# Editing a minibinder against a bacterial aldolase

The surface covered by the binder was a mostly helical patch on a putative bacterial 4-hydroxy-4-methyl-2-oxoglutarate aldolase. There, a stretch near the start of the chain lay beside a helix from near its end, mixing nonpolar side chains with charged ones.

Target sequence: MTTTIPPETIAAFHGIATASVADAVEQKGVRGYLTGGIKAMLPGKLVGPAVTVQEVPSPVSEPPTHALRAIDESEPGSVICIAAGGADVAVWGGLMAAGAVTNQIAGAVLDAGVRDVEEIRRDYPELPIYARGAVPATTVGRYRTVSLNEPVEVGGVPVRPGDLIVADSDGVVCVPQELVAEVLALATDIEEREREQTRLIRESGSLQGGLEKYQRI

Starting minibinder, 93 residues: SERFRRLRRAFEDLRREYESAPDEDIEALADSTYAFNLKFVRFMLPFIRTRGDSEEDRELSAALVELSEEFEELQRAVRRAYQRYVARELASR

In silico complex, binder last:
């Protein structure tokens, strides 16, 4: 079901722009980029295997048990992905950030809101968090967690446990785990081509001239 | 192992370039940093495709991760230097 992504593969993706990864995933016939306005609320390059949590509407007042377990039980370097259908509630707050840093979680991707943003930025600046926006209201009495490490949908993209998350200031991409090595190679080729295109543009002073020597990206 | 030693030497040369470079050379250093990144990933790709669970593979994996961490630190330092250089150029106008 899930596979372990080698640590050198994680390291390699840290050097590759999320936009190049998105293009590479699309070359494999899969849309990997997340939509719905999921963006860096706490900035930082984020690369790691997905740990998935599903939330659903519920009037029952209870803690977000599966999300708390995801933070406590996941391997160092995991990316916690919370599917909540774009809910206007905070599925992540300052206590979860404290737990995530303590357990060496790489970061979080939230298809909903985040709260305590100023506190997290102050106390845990090393923790990237991607979300739809800041929301002060919690899930208690509004949403509940129902699963840990089952396939979910985040930002309109299927995310399975162990899929690779890659994120930076451009947004978030999910790479299906079976495609990771191939996507890395393709994304690297894309970056090499763009470096050469940039050199040609600078030397010629012509954007169109530089791009005409290589396929448009 | 000899291929890895060459890669590490290339990284050490880049680090020395950063340590000795004046700020006005920062654009060239940023380009050298990007070129090294591509060389590094190109080194890792064949290993990623073929690695198993041998002691040798685990040792190379650990060495690559260590180098990656050192390189990320250098990349951040170069980025900060570039931002300062750009800010000074704008302030001097």
């Amino acid at each position: 079901m899930t596979t372990t992504i080698p640590p050198e593969t994680i390291a390699a993706f840290h050097g590759i722009a999320t936009a190049s990864v998105a293009d590479a995933v699309e070359q494999k016939g899969v849309r990997g980029y997340l939509t719905g306005g999921i963006k860096a609320m706490l900035p930082g390059k984020l690369v790691g295997p997905a740990v998935t949590v599903q939330e659903v509407p519920s009037p029952v007042s209870e803690p977000p048990t599966h999300a708390l377990r995801a933070i406590d039980e996941s391997e160092p370097g995991s990316v916690i992905c919370i599917a909540a259908g774009g809910a206007d509630v905070a599925v992540w707050g300052g206590l979860m950030a404290a737990g995530a840093v303590t357990n060496q979680i790489a970061g979080a991707v939230l298809d909903a809101g985040v709260r305590d943003v100023e506190e997290i930025r102050r106390d845990y600046p090393e923790l990237p968090i991607y979300a739809r926006g800041a929301v002060p209201a919690t899930t208690v009495g509004r949403y509940r967690t129902v699963s840990l490490n089952e396939p979910v949908e985040v930002g309109g993209v299927p995310v399975r446990p162990g899929d690779l998350i890659v994120a930076d200031s451009d947004g978030v991409v999910c790479v299906p785990q079976e495609l990771v090595a191939e996507v890395l190679a393709l994304a690297t080729d894309i970056e090499e081509r763009e470096r050469e295109q940039t050199r040609l543009i600078r030397e010629s002073g012509s954007l169109q001239g530089g791009l005409e020597k290589y396929q448009r990206i | 192992s000899e291929r890895f030693r060459r890669l590490r030497r290339a990284f050490e040369d880049l680090r020395r370039e950063y340590e000795s470079a004046p700020d006005e050379d920062i654009e060239a250093l940023a380009d050298s940093t990007y070129a090294f990144n591509l060389k590094f990933v190109r080194f890792m790709l064949p290993f990623i495709r073929t690695r198993g669970d041998s002691e040798e593979d685990r040792e190379l994996s650990a060495a690559l991760v260590e180098l990656s961490e050192e390189f990320e630190e250098l990349q951040r330092a170069v980025r900060r230097a570039y931002q300062r250089y750009v800010a000074r150029e704008l302030a001097s106008r």

All structures and binding outcomes here were predicted by computer, and none was measured. At each step, a script edited the current lead, meaning the best design so far. The starting design had no reliable predicted placement on the target, so its contacts were unknown.

## Step 1: leucine 38 to isoleucine, serine 61 to glycine

The binder's Leu38 sat in helix 2 and Ser61 in helix 3, neither with known partners. Were the binder to take on isoleucine and glycine there, the predicted result would be a loss of binding. Its placement stayed uncertain. Glycine may have loosened helix 3, but the effects could not be separated.

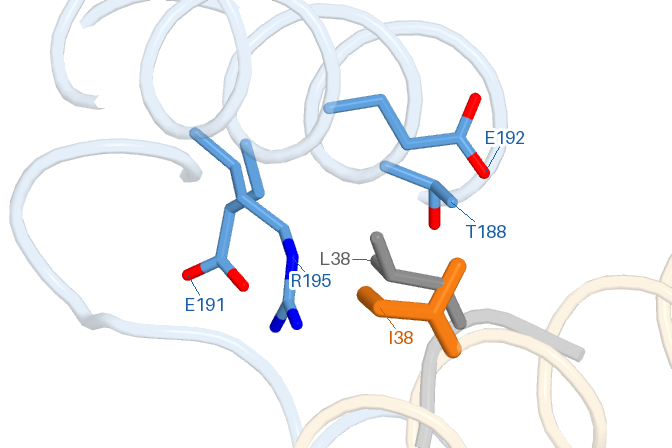
Leucine 38 to isoleucine, with the old side chain gray, the new one orange, and target residues Thr188, Glu191, Glu192 and Arg195 blue. Only one of the repeated predictions is pictured each time, with dashes for its possible hydrogen bonds; a bond that most other predictions lack is treated as absent in the text.

## Step 2: aspartate 31 to asparagine, isoleucine 48 to alanine

These helix 2 edits removed a charge and shortened a nonpolar side chain. Against the current lead, the pair likely lost on predicted binding. No dependable complex emerged to show which edit mattered.

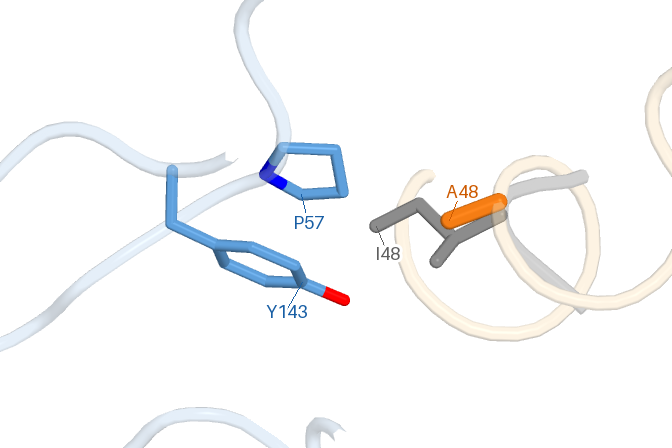
Isoleucine 48 to alanine, with the old binder overlaid on the new pose near target Pro57 and Tyr143.

## Step 3: leucine 45 to phenylalanine

Leu45, in the binder's helix 2, gave way to an aromatic residue. With phenylalanine swapped in, the binder ended up weaker in the prediction. The ring may have been too bulky, though no trustworthy pose supported that guess.

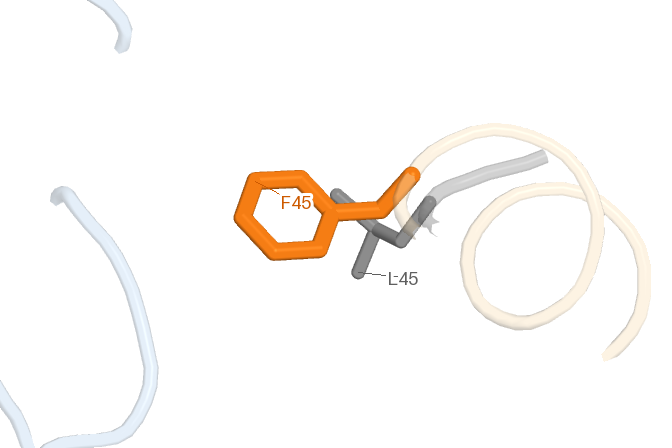
Leucine 45 to phenylalanine, with the old binder overlaid on the new pose and no target residue close enough to draw.

## Step 4: arginine 51 to proline

Arg51 lay in a binder loop, its partners unknown. Were proline to replace it, the expected result would be weaker binding. The docking remained unresolved, leaving both the lost charge and a stiffer backbone as possible causes.

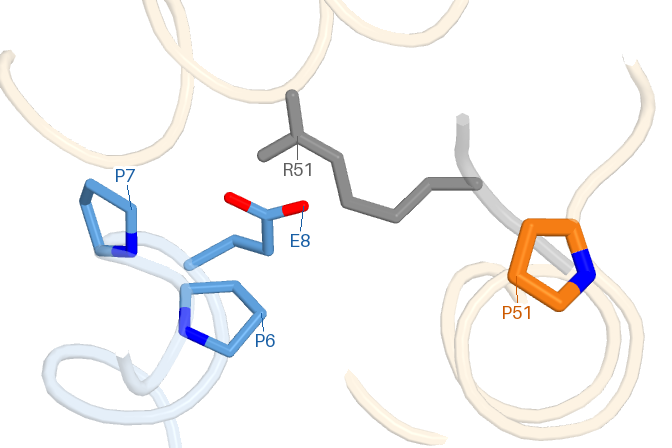
Arginine 51 to proline, beside target Pro6, Pro7 and Glu8.

## Step 5: tyrosine 34 to tryptophan

This edit traded the phenol of Tyr34, in the binder's helix 2, for a larger ring system. Against the current lead, tryptophan likely lost on computed binding. There were no reliable contacts to explain why.

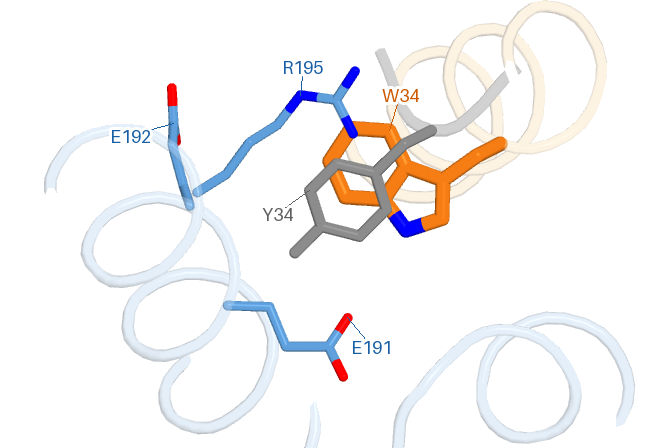
Tyrosine 34 to tryptophan, with target Glu191, Glu192 and Arg195.

## Step 6: aspartate 31 to glycine

Here the binder's Asp31 lost its side chain entirely. With glycine in place, the design ended up a weaker predicted binder, still without a settled pose. The missing carboxylate or glycine's poor helix formation could have been responsible.

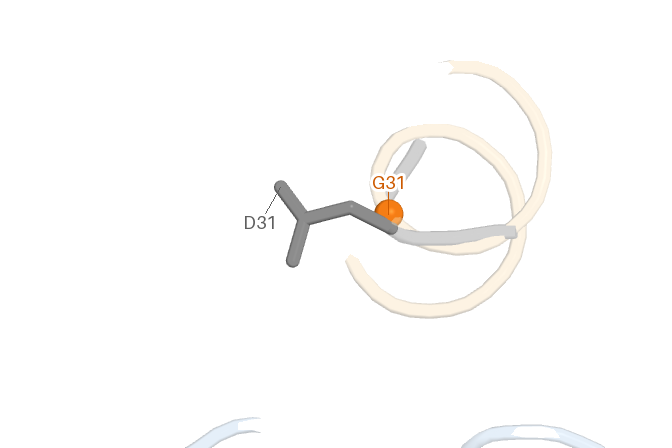
Aspartate 31 to glycine, with the old binder overlaid on the new pose and no target residue within drawing range.

## Step 7: arginine 42 to lysine

The binder's Arg42, in helix 2, had no assigned contacts. Were it to become lysine, predicted binding would be about the same, so the edit was not kept. This variant could be placed, however, with Lys42 resting against target Glu192 in a salt bridge. Retaining the positive charge may explain the tie.

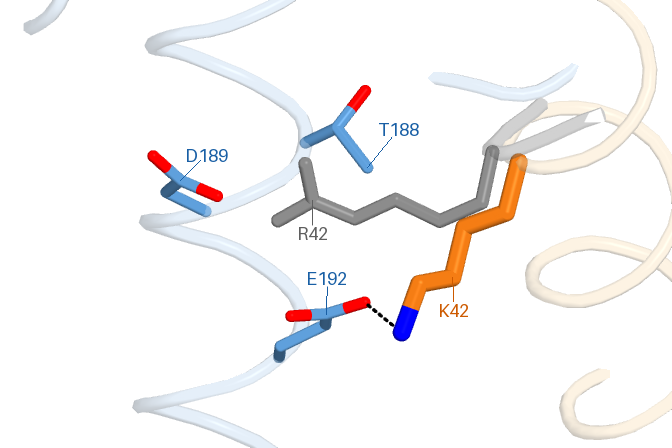
Arginine 42 to lysine, with target Thr188, Asp189 and Glu192.

## Step 8: aspartate 31 to glutamate, serine 68 to tryptophan

One edit lengthened an acid in the binder's helix 2, and the other put a large ring on helix 3. Against the current lead, the pair likely lost on modelled binding. Crowding by tryptophan was conceivable, but the pose was too uncertain to tell.

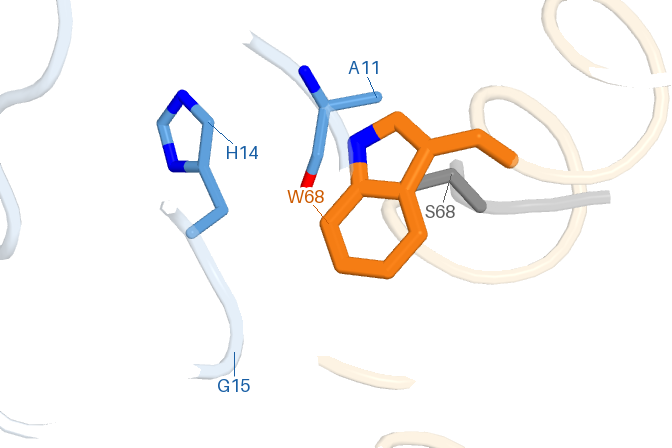
Serine 68 to tryptophan, with target Ala11, His14 and Gly15.

## Step 9: aspartate 31 to glutamate, leucine 64 to histidine

The longer acid returned, now with histidine replacing the binder's Leu64 in helix 3. With both swapped in, predicted binding ended up weaker and the placement unclear. A polar histidine might have disturbed helix packing, although glutamate was never tested alone.

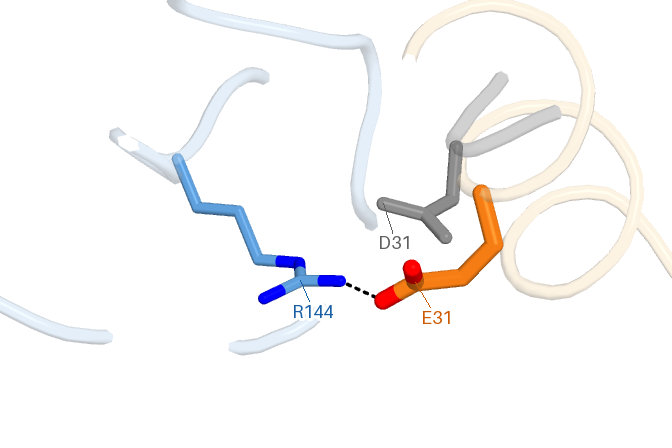
Aspartate 31 to glutamate, with the old binder overlaid on the new pose near target Arg144.

## Step 10: alanine 35 to glutamine

Ala35 offered only a methyl group on the binder's helix 2. Were it to become the longer, neutral glutamine, the computed result would be a loss of binding. No firm pose was available to suggest a reason.

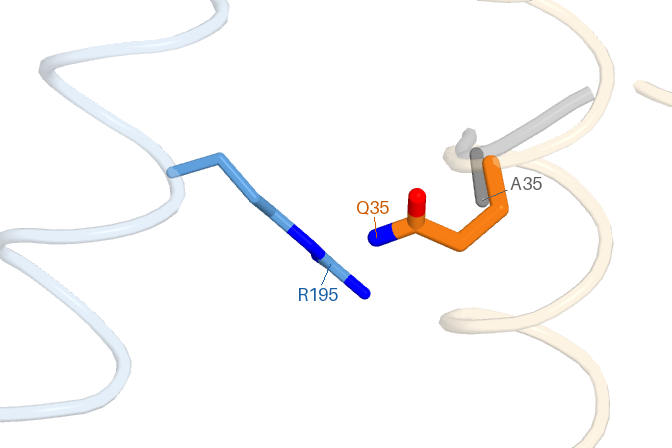
Alanine 35 to glutamine, near target Arg195.

## Step 11: tyrosine 34 to valine, serine 68 to leucine

These edits removed a ring from the binder's helix 2 and added nonpolar bulk to helix 3. Against the current lead, still the starting design, they likely lost on predicted binding. The contacts remained unknown, and neither edit could be singled out.

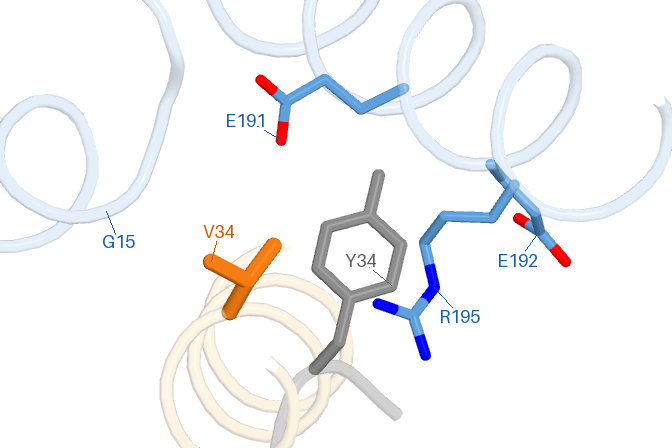
Tyrosine 34 to valine, with target Gly15, Glu191, Glu192 and Arg195.

## Step 12: alanine 35 to aspartate

The binder's Ala35, with no known partners, was this time replaced by a short acid. With aspartate swapped in, the design ended up a stronger predicted binder and became the current lead.

It now had a credible pose, in which Asp35 formed a salt bridge with target Arg195. Since neutral glutamine had fared worse here, the benefit probably came from a well-placed negative charge more than from polarity alone.

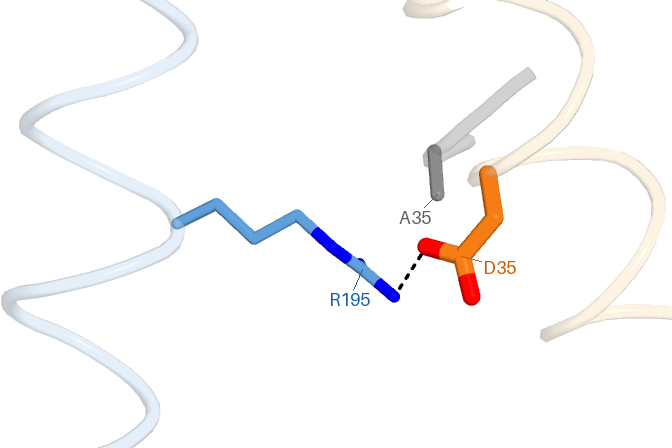
Alanine 35 to aspartate, near target Arg195.

## Step 13: arginine 51 to lysine

In the current lead, the loop residue Arg51 lay against target Glu8 and formed a salt bridge with it. Were the binder to take on lysine, the predicted result would be a large loss of binding.

The variant could no longer be placed reliably. Lysine kept the charge, so arginine's reach and its flat, hydrogen-bonding guanidinium group probably mattered. Proline had lacked these too.

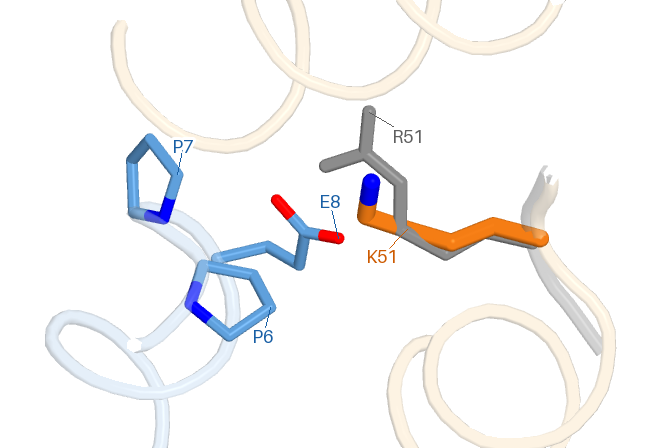
Arginine 51 to lysine, beside target Pro6, Pro7 and Glu8.

## Step 14: asparagine 37 to alanine

The binder's Asn37, in helix 2, touched target Gly15 and hydrogen-bonded to its backbone. Against the current lead, alanine likely lost heavily on predicted binding.

The pose again became uncertain. Glycine leaves its backbone accessible to a small amide, and alanine's methyl cannot make such a bond, so the edit may have removed an anchor.

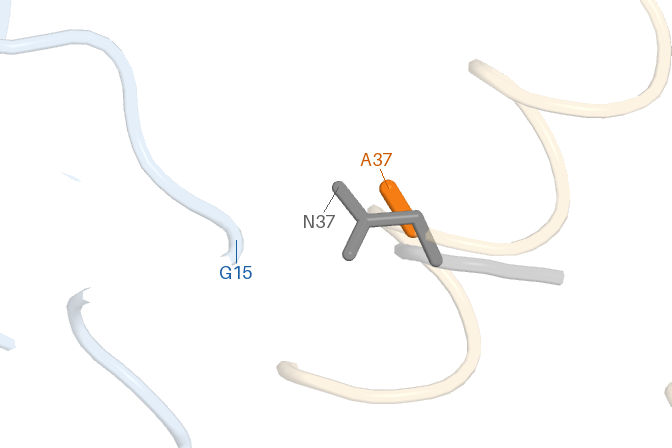
Asparagine 37 to alanine, next to target Gly15.

## Step 15: leucine 38 to isoleucine, serine 68 to alanine

The binder's Leu38 leaned on target Arg195, while Ser68 only grazed target Ala11. With isoleucine and alanine swapped in, the binder ended up stronger in the prediction, and both edits joined Asp35 in the current lead.

Ile38 packed against target Thr188 and Glu192, and Ala68 still just brushed Ala11. Elsewhere, binder Val41 shifted from target Ile16 to Leu184, and binder Glu72 stopped packing against target His14. Isoleucine's branching may have fitted the target helix better, or alanine may have steadied helix 3. Neither was tested alone, and the loss with isoleucine in step 1 had involved a different companion edit and background.

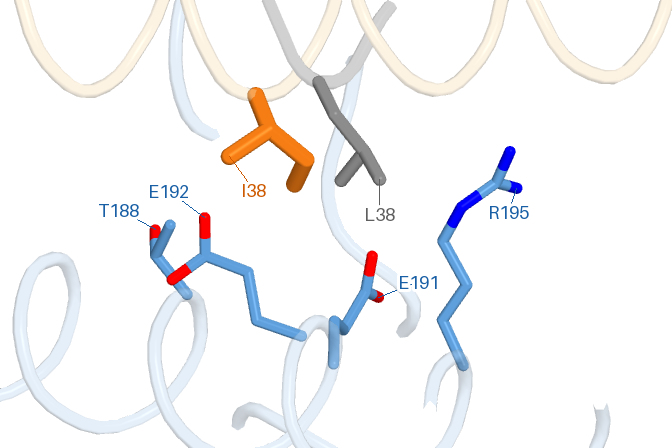
Leucine 38 to isoleucine, with target Thr188, Glu191, Glu192 and Arg195.

## Step 16: valine 41 to leucine

Val41, in the binder's helix 2, rested on target Leu184 and Thr188. Were the binder to take on leucine, the predicted result would be a large improvement in binding. The edit was carried forward.

Leu41 kept Thr188 and gave up Leu184 for target Ala12 and Ile16, spanning both parts of the site. Binder Asp35 gained a salt bridge to target Arg199, Ile38 traded target Thr188 for Glu191, and binder Leu45 picked up Thr188. Packing was lost between binder Asn37 and target Gly15, and between binder Leu64 and target Glu8. Leucine reaches farther than valine and suits helices better, so it plausibly filled a nonpolar gap and helped helix 2 settle.

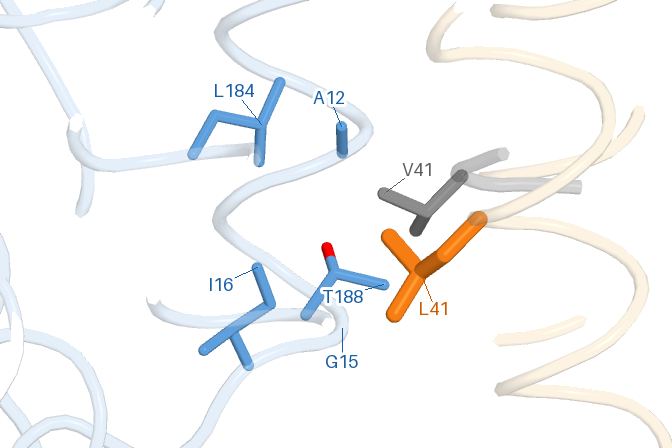
Valine 41 to leucine, with target Ala12, Gly15, Ile16, Leu184 and Thr188.

## Step 17: glutamate 12 to aspartate

The binder's Glu12, in helix 1, made no lasting contact with the target. Against the current lead, aspartate likely tied on predicted binding and was not kept. Asp12 found no steady partner either, which probably explains why shortening the acid mattered little.

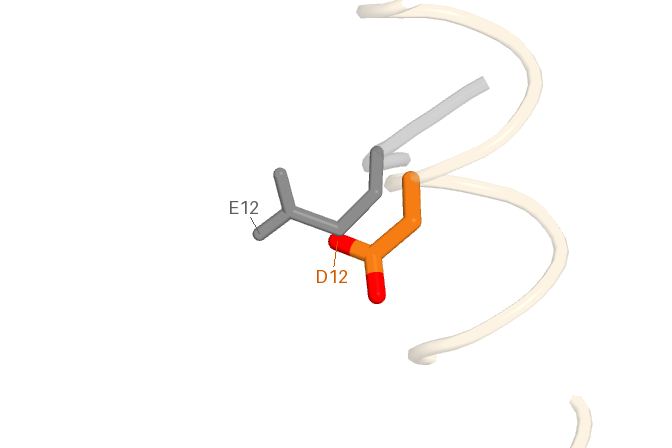
Glutamate 12 to aspartate, with no target residue near enough to show.

## The resulting design

The best design came from step 16 and carried alanine 35 to aspartate, leucine 38 to isoleucine, valine 41 to leucine and serine 68 to alanine. Its predicted binding was far better than the starting design's, and its interface was modelled with confidence.

Final sequence: SERFRRLRRAFEDLRREYESAPDEDIEALADSTYDFNIKFLRFMLPFIRTRGDSEEDRELSAALVELAEEFEELQRAVRRAYQRYVARELASR

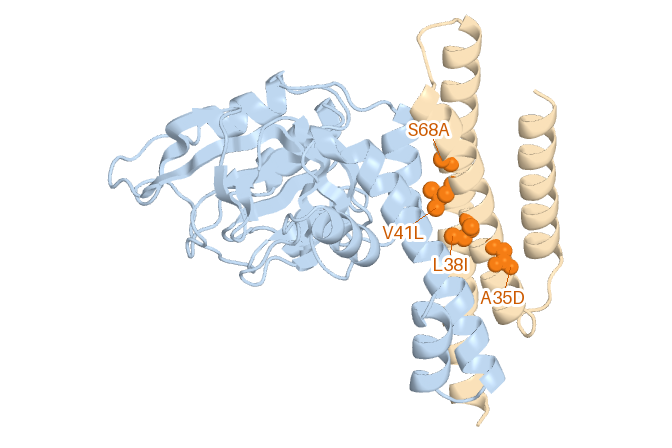
The whole final complex, with the target pale blue, the binder pale orange and the edited side chains as orange spheres.

## What this target wanted from a binder

The predictions favored a helix with a nonpolar middle and well-matched polar groups around it. At the center, leucine served better than valine at binder position 41, linking target Ala12 and Ile16 with Thr188. Around it, binder Ile38 met target Glu191 and Glu192, Met44 met Ala12, Leu45 covered Leu184, Ala185 and Thr188, and Ile48 met Glu8 and Thr9.

At one end, the predictions favored short acids facing the target's arginines: Asp35 paired with Arg195 and Arg199, and Asp31 with Arg195 and Arg202. The target's acids were answered by bases. Binder Arg42 paired with Asp189 and Glu192, at a position that tolerated lysine in the starting design, whereas position 51 called for arginine opposite target Glu8. Hydrogen bonds completed the modelled interface, from binder Asn37 to the target's Gly15 backbone, Tyr34 to Glu191, Ser61 to Glu8 and Glu72 to His14.

The edits most strongly disfavored were lysine at binder position 51 and alanine at 37. Glycine at 31, tryptophan at 34, glutamine at 35, phenylalanine at 45 and proline at 51 also lowered predicted binding, though each was tried only in a design whose pose was still uncertain.